# Fitting an antibody to a greasy patch among charges

How can a binder cover oily side chains without stranding the charged ones beside them? Burying a leucine is usually favourable, while burying a glutamate is costly unless a polar partner replaces its water. Both kinds line this site on the regulator of nucleoside diphosphate kinase from Algoriphagus.

Target sequence: MKLQLKESDYLIIRSLITNSKTQIPLNEKLKLEEEIQKSRIIKDRNFPPDVVCLGCRVEILDLNSMIKNTLIIVLPEEARIKEQKVSLFAPLAIALLGEKEGQIIQWKVQRGTLRLKIIKVEQAVD

Starting antibody Fv: VH: DVQLQESGPSLVKPSQTLSLTCSVTGDSITNDDWSWIRKFPGNRLEYMGYVSYSGNTNYNPSLKSRISITRDTSKNQYYLDLNSVTTEDTATYYCANKSLRYWGQGTLVTVSA VL: DIVLTQSPATLSVTPGNSVSLSCRASQSIDLNLHWYQQKSHESPRLLIKYGLKRLSGIPSRFSGSGSGTDFTLSINSVETEDFGMYFCQQSYSDPYTFGGGTKLEIK

Modelled complex:
């Protein structure tokens, strides 16, 4: 399934990963470059409300453990783990970006692959 | 909830050192980089510098010979020292994190004989 | 230093009308421009990061556009609470610099 990226998110991500001063691990940088290359870019006003984007609160269910987790995907400088604010560059945030509510993603970790269901996507409110 | 508050004298004489304290609550100062900004009469803002989460500093070159930013992690405070002030240093001084998301209320410091 | 030039210096508007505020950089800064509001007797409030990203809690009538050297902050249907100063700030190179500000006032 082709990822859907909000145009403003795409532009910001591209700017950050091409900037030599940006601190991002090489593996995550390469993964982001690949994902934005494959993505369908959607104008902000047309962006679906149930797709994960920068600034979203995302509730996920680990189908192996049945544990629910909530995170907010934020700009790297806004990350605050105690507040569940996870950097856009964190591996889990990269795996969720552009995915739709109800989708099950497979996330590779050191000891295998986790199956994570996106239960709720809550985009930034105005 | 991160909150910042400036404290220090509101009046400083020319040639003296302007010293301000920023008290941070709601997070440890070791979890971010912390900066000083000033706003001159006429609404001009100047980024003065910052101290990093690890204690390293970065100063605006225009102030480098006069500025010192230090911190005390046990008090969760960081400090501005600006040496050899003149009337041109009269401004409202703000503490903020480096990315300028969280700001103090600002304190007006007047440099006058 | 990168100079940010904001125009107009003052903008008078009747509530309900829309406005655009300009910030021009002396060299390309890509998307490394951020917008702030400062009302009388208050500290600056961050509105938009990287030219485009409105922060949580900022009303949707605020939007940012532009890249490179030319940036715009747009306010659709200005409300009375929006009057005050607006500043742009660049994070492309040290030292960070601010624009001279635009005063948004009631017509």
């Amino acid at each position: 399934m082709k990822l859907q990226l909000k145009e403003s998110d795409y532009l910001i991500i591209r700017s950050l990963i091409t900037n030599s001063k940006t601190q991002i691990p090489l593996n995550e940088k390469l993964k982001l470059e690949e994902e934005i290359q494959k993505s369908r870019i959607i104008k902000d006003r047309n962006f679906p409300p149930d797709v994960v984007c920068l600034g979203c609160r995302v509730e996920i269910l680990d189908l192996n453990s049945m544990i629910k987790n909530t995170l907010i995907i934020v700009l790297p400088e806004e990350a605050r783990i105690k507040e569940q604010k996870v950097s856009l560059f964190a591996p889990l945030a990269i795996a969720l970006l552009g995915e739709k509510e109800g989708q099950i993603i497979q996330w590779k970790v050191q000891r295998g692959t986790l199956r994570l269901k996106i239960i709720k996507v809550e985009q930034a409110v105005d | 909830d991160v909150q910042l508050q400036e404290s220090g004298p509101s009046l400083v004489k020319p040639s003296q050192t302007l010293s301000l304290t920023c008290s941070v609550t709601g997070d440890s100062i070791t979890n971010d980089d912390w900066s000083w900004i000033r706003k001159f009469p006429g609404n001009r803002l100047e980024y003065m510098g910052y101290v990093s989460y690890s204690g390293n500093t970065n100063y605006n070159p225009s102030l480098k010979s006069r500025i010192s930013i230090t911190r005390d992690t046990s008090k969760n405070q960081y400090y501005l020292d600006l040496n050899s002030v003149t009337t041109e240093d009269t401004a409202t001084y703000y503490c903020a994190n480096k990315s300028l998301r969280y700001w103090g209320q600002g304190t007006l410091v007047t440099v006058s004989a | 230093d990168i100079v940010l030039t904001q125009s107009p210096a003052t903008l008078s508007v009747t509530p309900g009308n829309s406005v655009s505020l300009s910030c021009r950089a002396s060299q390309s800064i890509d998307l490394n421009l951020h917008w702030y509001q400062q009302k009388s007797h208050e500290s600056p409030r961050l509105l938009i990061k990287y030219g485009l990203k409105r922060l949580s809690g900022i009303p949707s009538r605020f939007s940012g556009s532009g890249s490179g050297t030319d940036f715009t902050l747009s306010i659709n249907s200005v409300e009375t609470e929006d009057f005050g100063m607006y500043f742009c700030q660049q994070s492309y190179s040290d030292p960070y610099t601010f624009g001279g500000g635009t005063k948004l006032e009631i017509k």

Every structure and binding effect here is a computational prediction, not a measurement. Numbering runs sequentially along each chain, and binder residues are marked heavy or light. Each trial is compared with the baseline, the best design so far.

## 1. Heavy Tyr102 and light Lys49

Would methionine in place of heavy Tyr102, with serine in place of light Lys49, disrupt binding?

Prediction: Yes, binding is disrupted. Light Lys49 packs against target Leu75 and Glu77 and forms a salt bridge with the latter, whereas serine only grazes Leu75. Heavy 102 skims target Arg80 either way. New salt bridges, from heavy Arg101 to target Glu77 and light Asp94 to target Lys21, apparently fail to compensate. Either edit could be responsible, and the baseline stands.

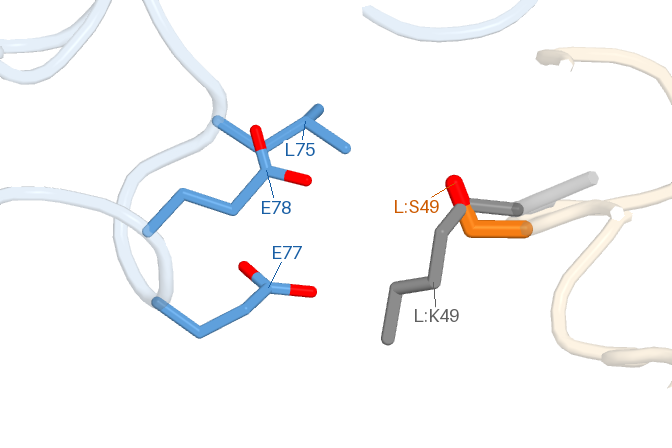
Serine (orange) in place of light Lys49 (gray), with target Leu75, Glu77 and Glu78 (blue). In every panel, a dashed line is a polar contact in that particular model; the discussion ignores those that don't recur across predictions.

## 2. Light Lys53

What does isoleucine in place of light Lys53 do to target engagement?

Prediction: Probably much weaker engagement. The lysine lies against target Leu54 and hydrogen-bonds to its backbone, though it sits near the like charge of target Lys6. The variant has no reliable binding pose, perhaps because short, branched isoleucine lacks the reach. Lysine stays.

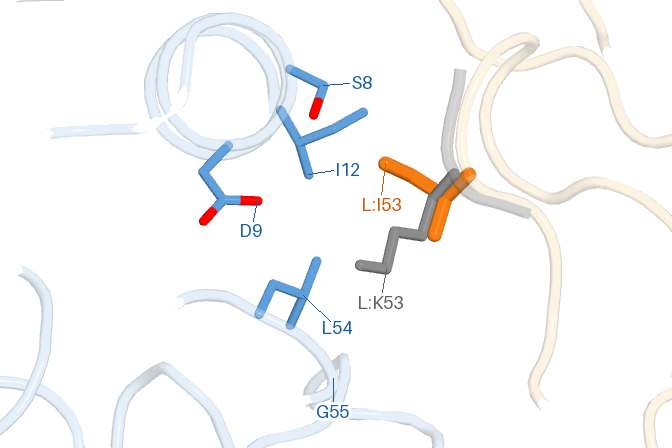
Isoleucine in place of light Lys53, with target Ile12, Leu54 and Gly55.

## 3. Light Leu55

Could methionine in place of light Leu55 cost the binder some of its grip?

Prediction: No, the grip tightens. Leucine has no lasting target contact, but the longer, flexible methionine rests against target Glu78, plausibly on its hydrocarbon stem. Light Ser56 also meets target Asp126, and light Lys53 no longer crowds target Lys6. This variant becomes the baseline.

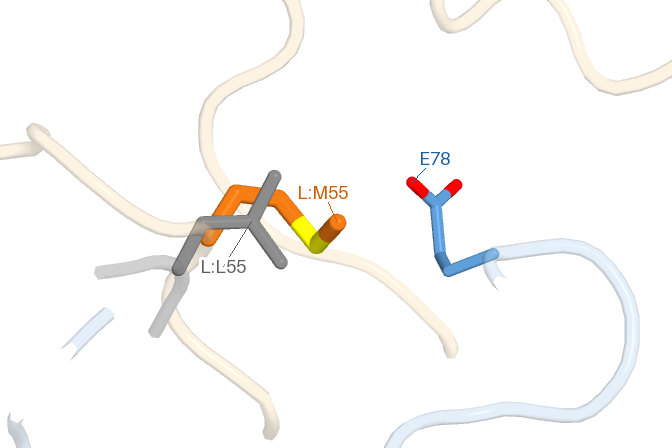
Methionine in place of light Leu55, with target Glu78.

## 4. Heavy Ser99, light Tyr50 and light Arg54

Is complex formation favoured by glycine in place of heavy Ser99, aspartate in place of light Tyr50 and threonine in place of light Arg54?

Prediction: Strongly disfavoured, with no dependable pose. Light Tyr50 covers target Ile12, Leu16, Leu75 and Glu77, and hydrogen-bonds to that glutamate, which heavy Ser99 also touches. Light Arg54 has no stable contact in this baseline. Aspartate would trade the ring for a negative charge near Glu77, a likely but unisolated cause. All three edits are dropped.

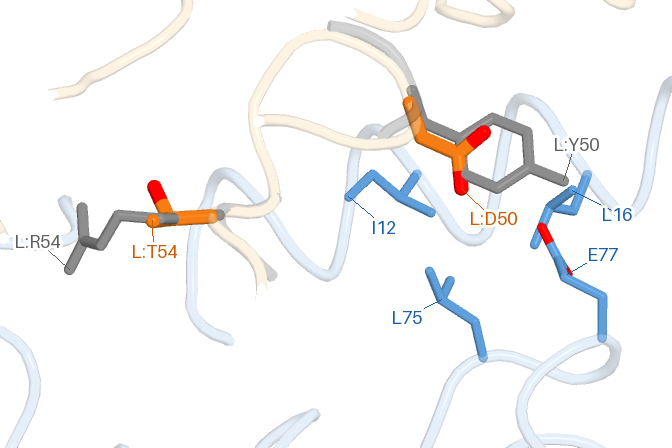
Aspartate in place of light Tyr50 and threonine in place of light Arg54, overlaid on the earlier pose with target Ile12, Leu16, Leu75 and Glu77.

## 5. Light Tyr50 and Tyr92

Would glutamine in place of light Tyr50, with tryptophan in place of light Tyr92, disrupt binding?

Prediction: Yes, severely, and no convincing pose emerges. Glutamine can hydrogen-bond but lacks tyrosine's broad face for the target's oily patch. Light Tyr92 only brushes target Lys21, so the lost ring at 50 is the likelier culprit, though tryptophan's bulk may contribute. The baseline holds.

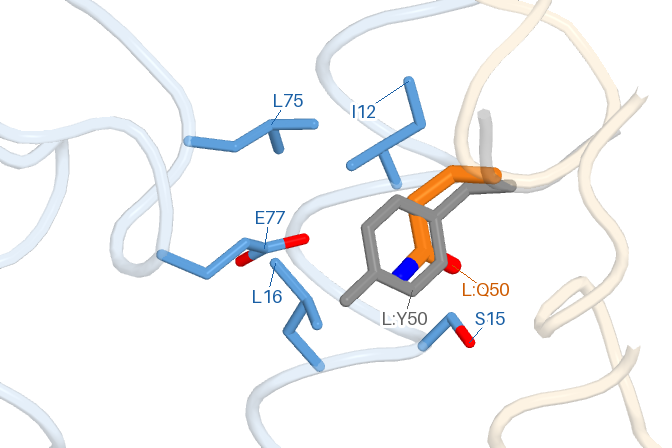
Glutamine in place of light Tyr50, with target Ile12, Leu16, Leu75 and Glu77.

## 6. Heavy Asp27

What follows for target engagement from proline in place of heavy Asp27?

Prediction: Probably far weaker engagement. The aspartate forms a salt bridge with target Arg80, and the variant cannot be placed with confidence. Proline removes the charge and constrains the loop backbone, and either change might matter. Aspartate stays.

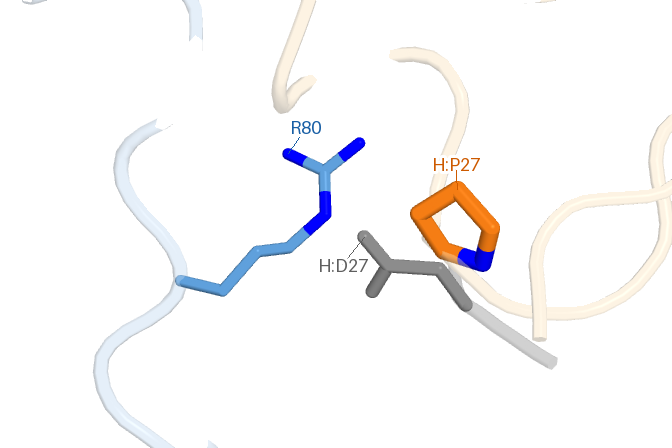
Proline in place of heavy Asp27, with target Arg80.

## 7. Light Leu52 and Tyr96

Could arginine in place of light Leu52, with valine in place of light Tyr96, cost the binder some grip?

Prediction: Yes, the grip loosens greatly. Leucine nestles against target Ser8, Leu11 and Ile12, while arginine keeps only Ser8, suggesting that this helix face prefers a compact hydrophobe. Neither residue at light 96 holds a target contact, though shrinking it could unsettle the antibody itself. Neither edit is kept.

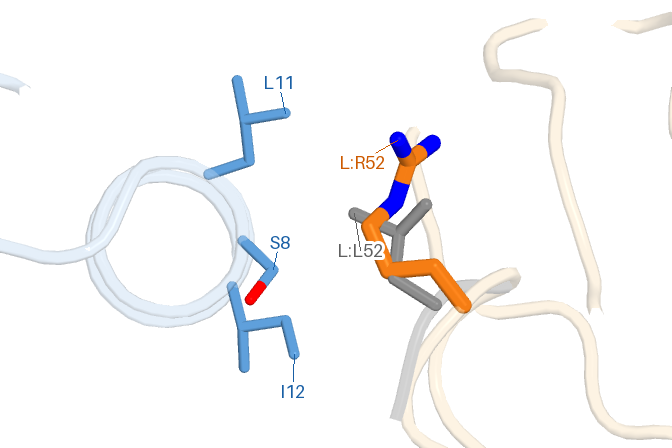
Arginine in place of light Leu52, with target Ser8, Leu11 and Ile12.

## 8. Light Asp30, Leu31 and Tyr96

Is complex formation favoured by lysine in place of light Asp30, isoleucine in place of light Leu31 and arginine in place of light Tyr96?

Prediction: Heavily disfavoured, leaving the pose uncertain. Light Asp30 hydrogen-bonds to target Ser15, and light Leu31 fits against target Leu11, Ile12 and Ser15. Lysine cannot accept that bond, and isoleucine branches differently. Light Tyr96 has no persistent contact to lose. The effects cannot be separated, and the baseline remains.

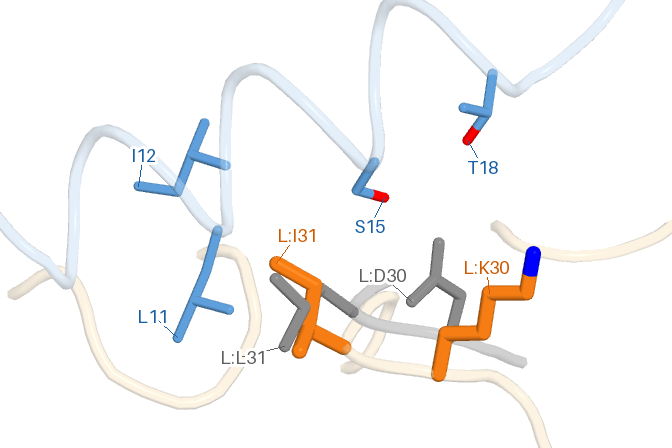
Lysine in place of light Asp30 and isoleucine in place of light Leu31, with target Leu11, Ile12 and Ser15.

## 9. Heavy Asp32 and light Leu52

Would isoleucine in place of heavy Asp32, with phenylalanine in place of light Leu52, disrupt binding?

Prediction: Yes, badly, with no trustworthy pose. Isoleucine cannot reproduce the aspartate's salt bridge to target Arg80, and phenylalanine may be too bulky for leucine's spot against target Ser8, Leu11 and Ile12. Either could suffice, and both are discarded.

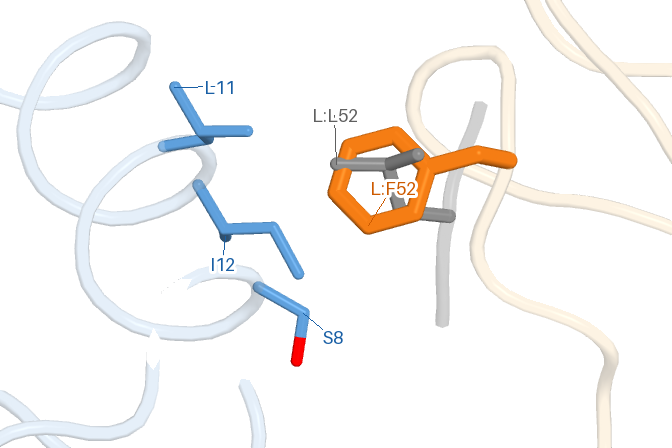
Phenylalanine in place of light Leu52, with target Ser8, Leu11 and Ile12.

## 10. Heavy Tyr102

How does valine in place of heavy Tyr102 affect target engagement?

Prediction: Probably much weaker engagement, and the pose becomes unreliable. Tyrosine's glancing contact with target Arg80 does not explain so large a loss. It may instead support its own loop, in which case the methionine could also have mattered in trial 1. Tyrosine stays.

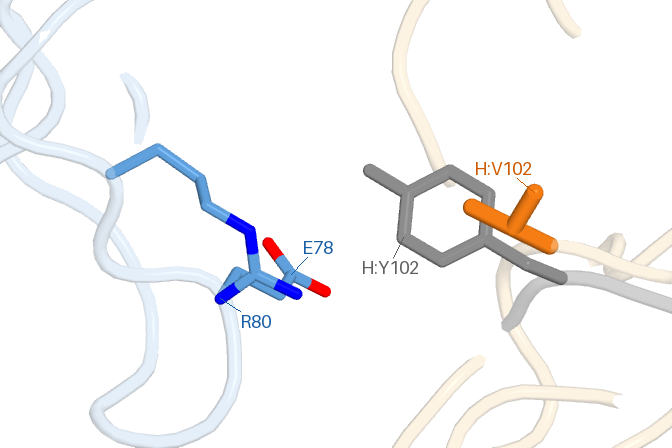
Valine in place of heavy Tyr102, with target Glu78 and Arg80.

## 11. Heavy Lys98 and light Asp30

Could arginine in place of heavy Lys98, with tyrosine in place of light Asp30, cost the binder some grip?

Prediction: Yes, the grip slackens sharply, and no firm pose is found. Heavy Lys98 has no regular target contact, while light Asp30 hydrogen-bonds to target Ser15. A small acceptor may suit that spot best, although this edit again has company. The baseline is unchanged.

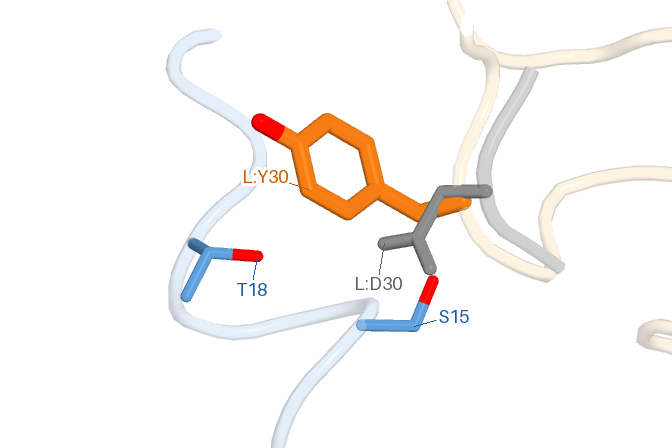
Tyrosine in place of light Asp30, with target Ser15 and Thr18.

## 12. Heavy Asp32

Is complex formation favoured or disfavoured by threonine in place of heavy Asp32?

Prediction: Strongly disfavoured, without a credible pose. Threonine is polar but neutral, so it cannot form the salt bridge to target Arg80. Lost charge would also fit the isoleucine result, as would awkward branching near the backbone. Aspartate stays.

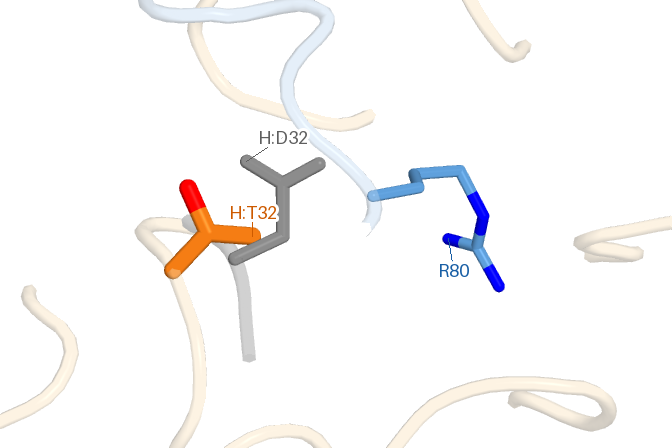
Threonine in place of heavy Asp32, with target Arg80.

## 13. Light Asn32 and Tyr92

Would phenylalanine in place of light Asn32, with asparagine in place of light Tyr92, disrupt binding?

Prediction: No, binding is enhanced. Light Asn32 hardly reaches target Asn19, whereas phenylalanine packs against Ser15, Leu16 and Asn19. Light 92 stays peripheral, now skimming target Asn19 as well as Lys21, and light Ser56 leaves target Asp126. Wider coverage of the helix plausibly explains the gain, but neither edit is tested alone. Both enter the baseline.

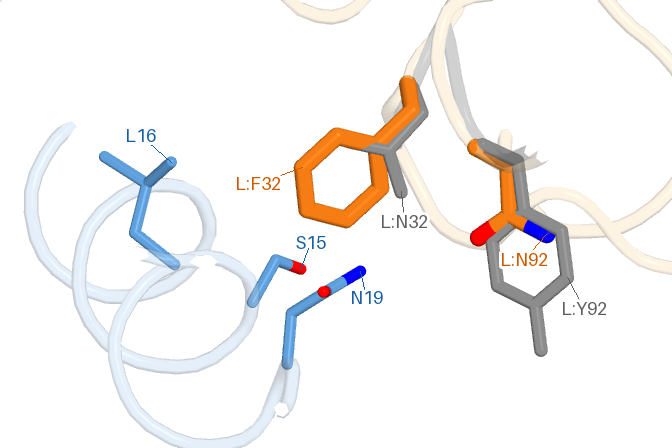
Phenylalanine in place of light Asn32 and asparagine in place of light Tyr92, with target Ser15, Leu16 and Asn19.

## 14. Heavy Asp33, light Gly51 and light Lys53

What happens to target engagement with serine in place of heavy Asp33, alanine in place of light Gly51 and tyrosine in place of light Lys53?

Prediction: Probably stronger engagement. Tyrosine gives up lysine's hydrogen bond to the backbone of target Leu54 but packs against both Leu54 and Leu75. Its ring may span a distance that isoleucine cannot. The other two positions make no sustained target contact before or after, yet could help indirectly. All three edits are kept.

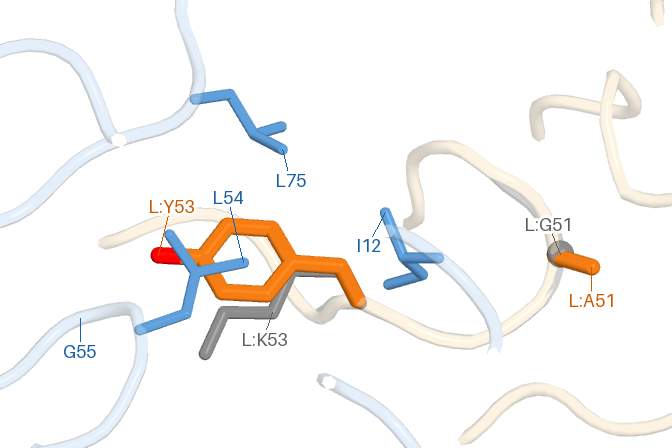
Tyrosine in place of light Lys53 and alanine in place of light Gly51, with target Ile12, Leu54, Gly55 and Leu75.

## What this target wants

The best design combines the edits of trials 3, 13 and 14. It has a confidently modelled interface and is predicted to bind far better than the start.

Final sequence: VH: DVQLQESGPSLVKPSQTLSLTCSVTGDSITNDSWSWIRKFPGNRLEYMGYVSYSGNTNYNPSLKSRISITRDTSKNQYYLDLNSVTTEDTATYYCANKSLRYWGQGTLVTVSA VL: DIVLTQSPATLSVTPGNSVSLSCRASQSIDLFLHWYQQKSHESPRLLIKYALYRMSGIPSRFSGSGSGTDFTLSINSVETEDFGMYFCQQSNSDPYTFGGGTKLEIK

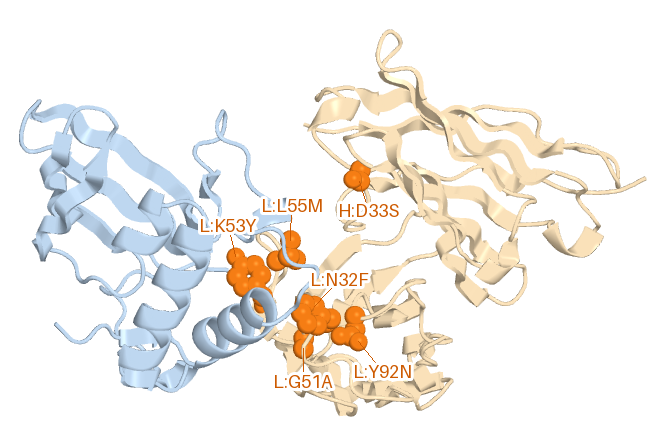
The final complex, with the target pale blue, the binder pale orange and side chains that differ from the start as orange spheres.

The predictions favour broad hydrophobic coverage by the light chain. Leucines at light 31 and 52 meet the target helix around Leu11, while aromatic rings at light 32, 50 and 53 together cover target Ile12, Leu16, Leu54 and Leu75.

They also favour matched partners at the rim: light Lys49 and the light Tyr50 hydroxyl for target Glu77, heavy Arg101 and light Met55 for target Glu78, and light Asp30 for target Ser15.

Designs are predicted to suffer when they lose the ring at light 50 or put arginine or phenylalanine at light 52, though these edits never come alone. Single edits argue against isoleucine at light 53, proline at heavy 27, threonine at heavy 32 and valine at heavy 102. Heavy Asp27 and Asp32 therefore seem worth keeping, even though their salt bridges to target Arg80 are absent from the final model.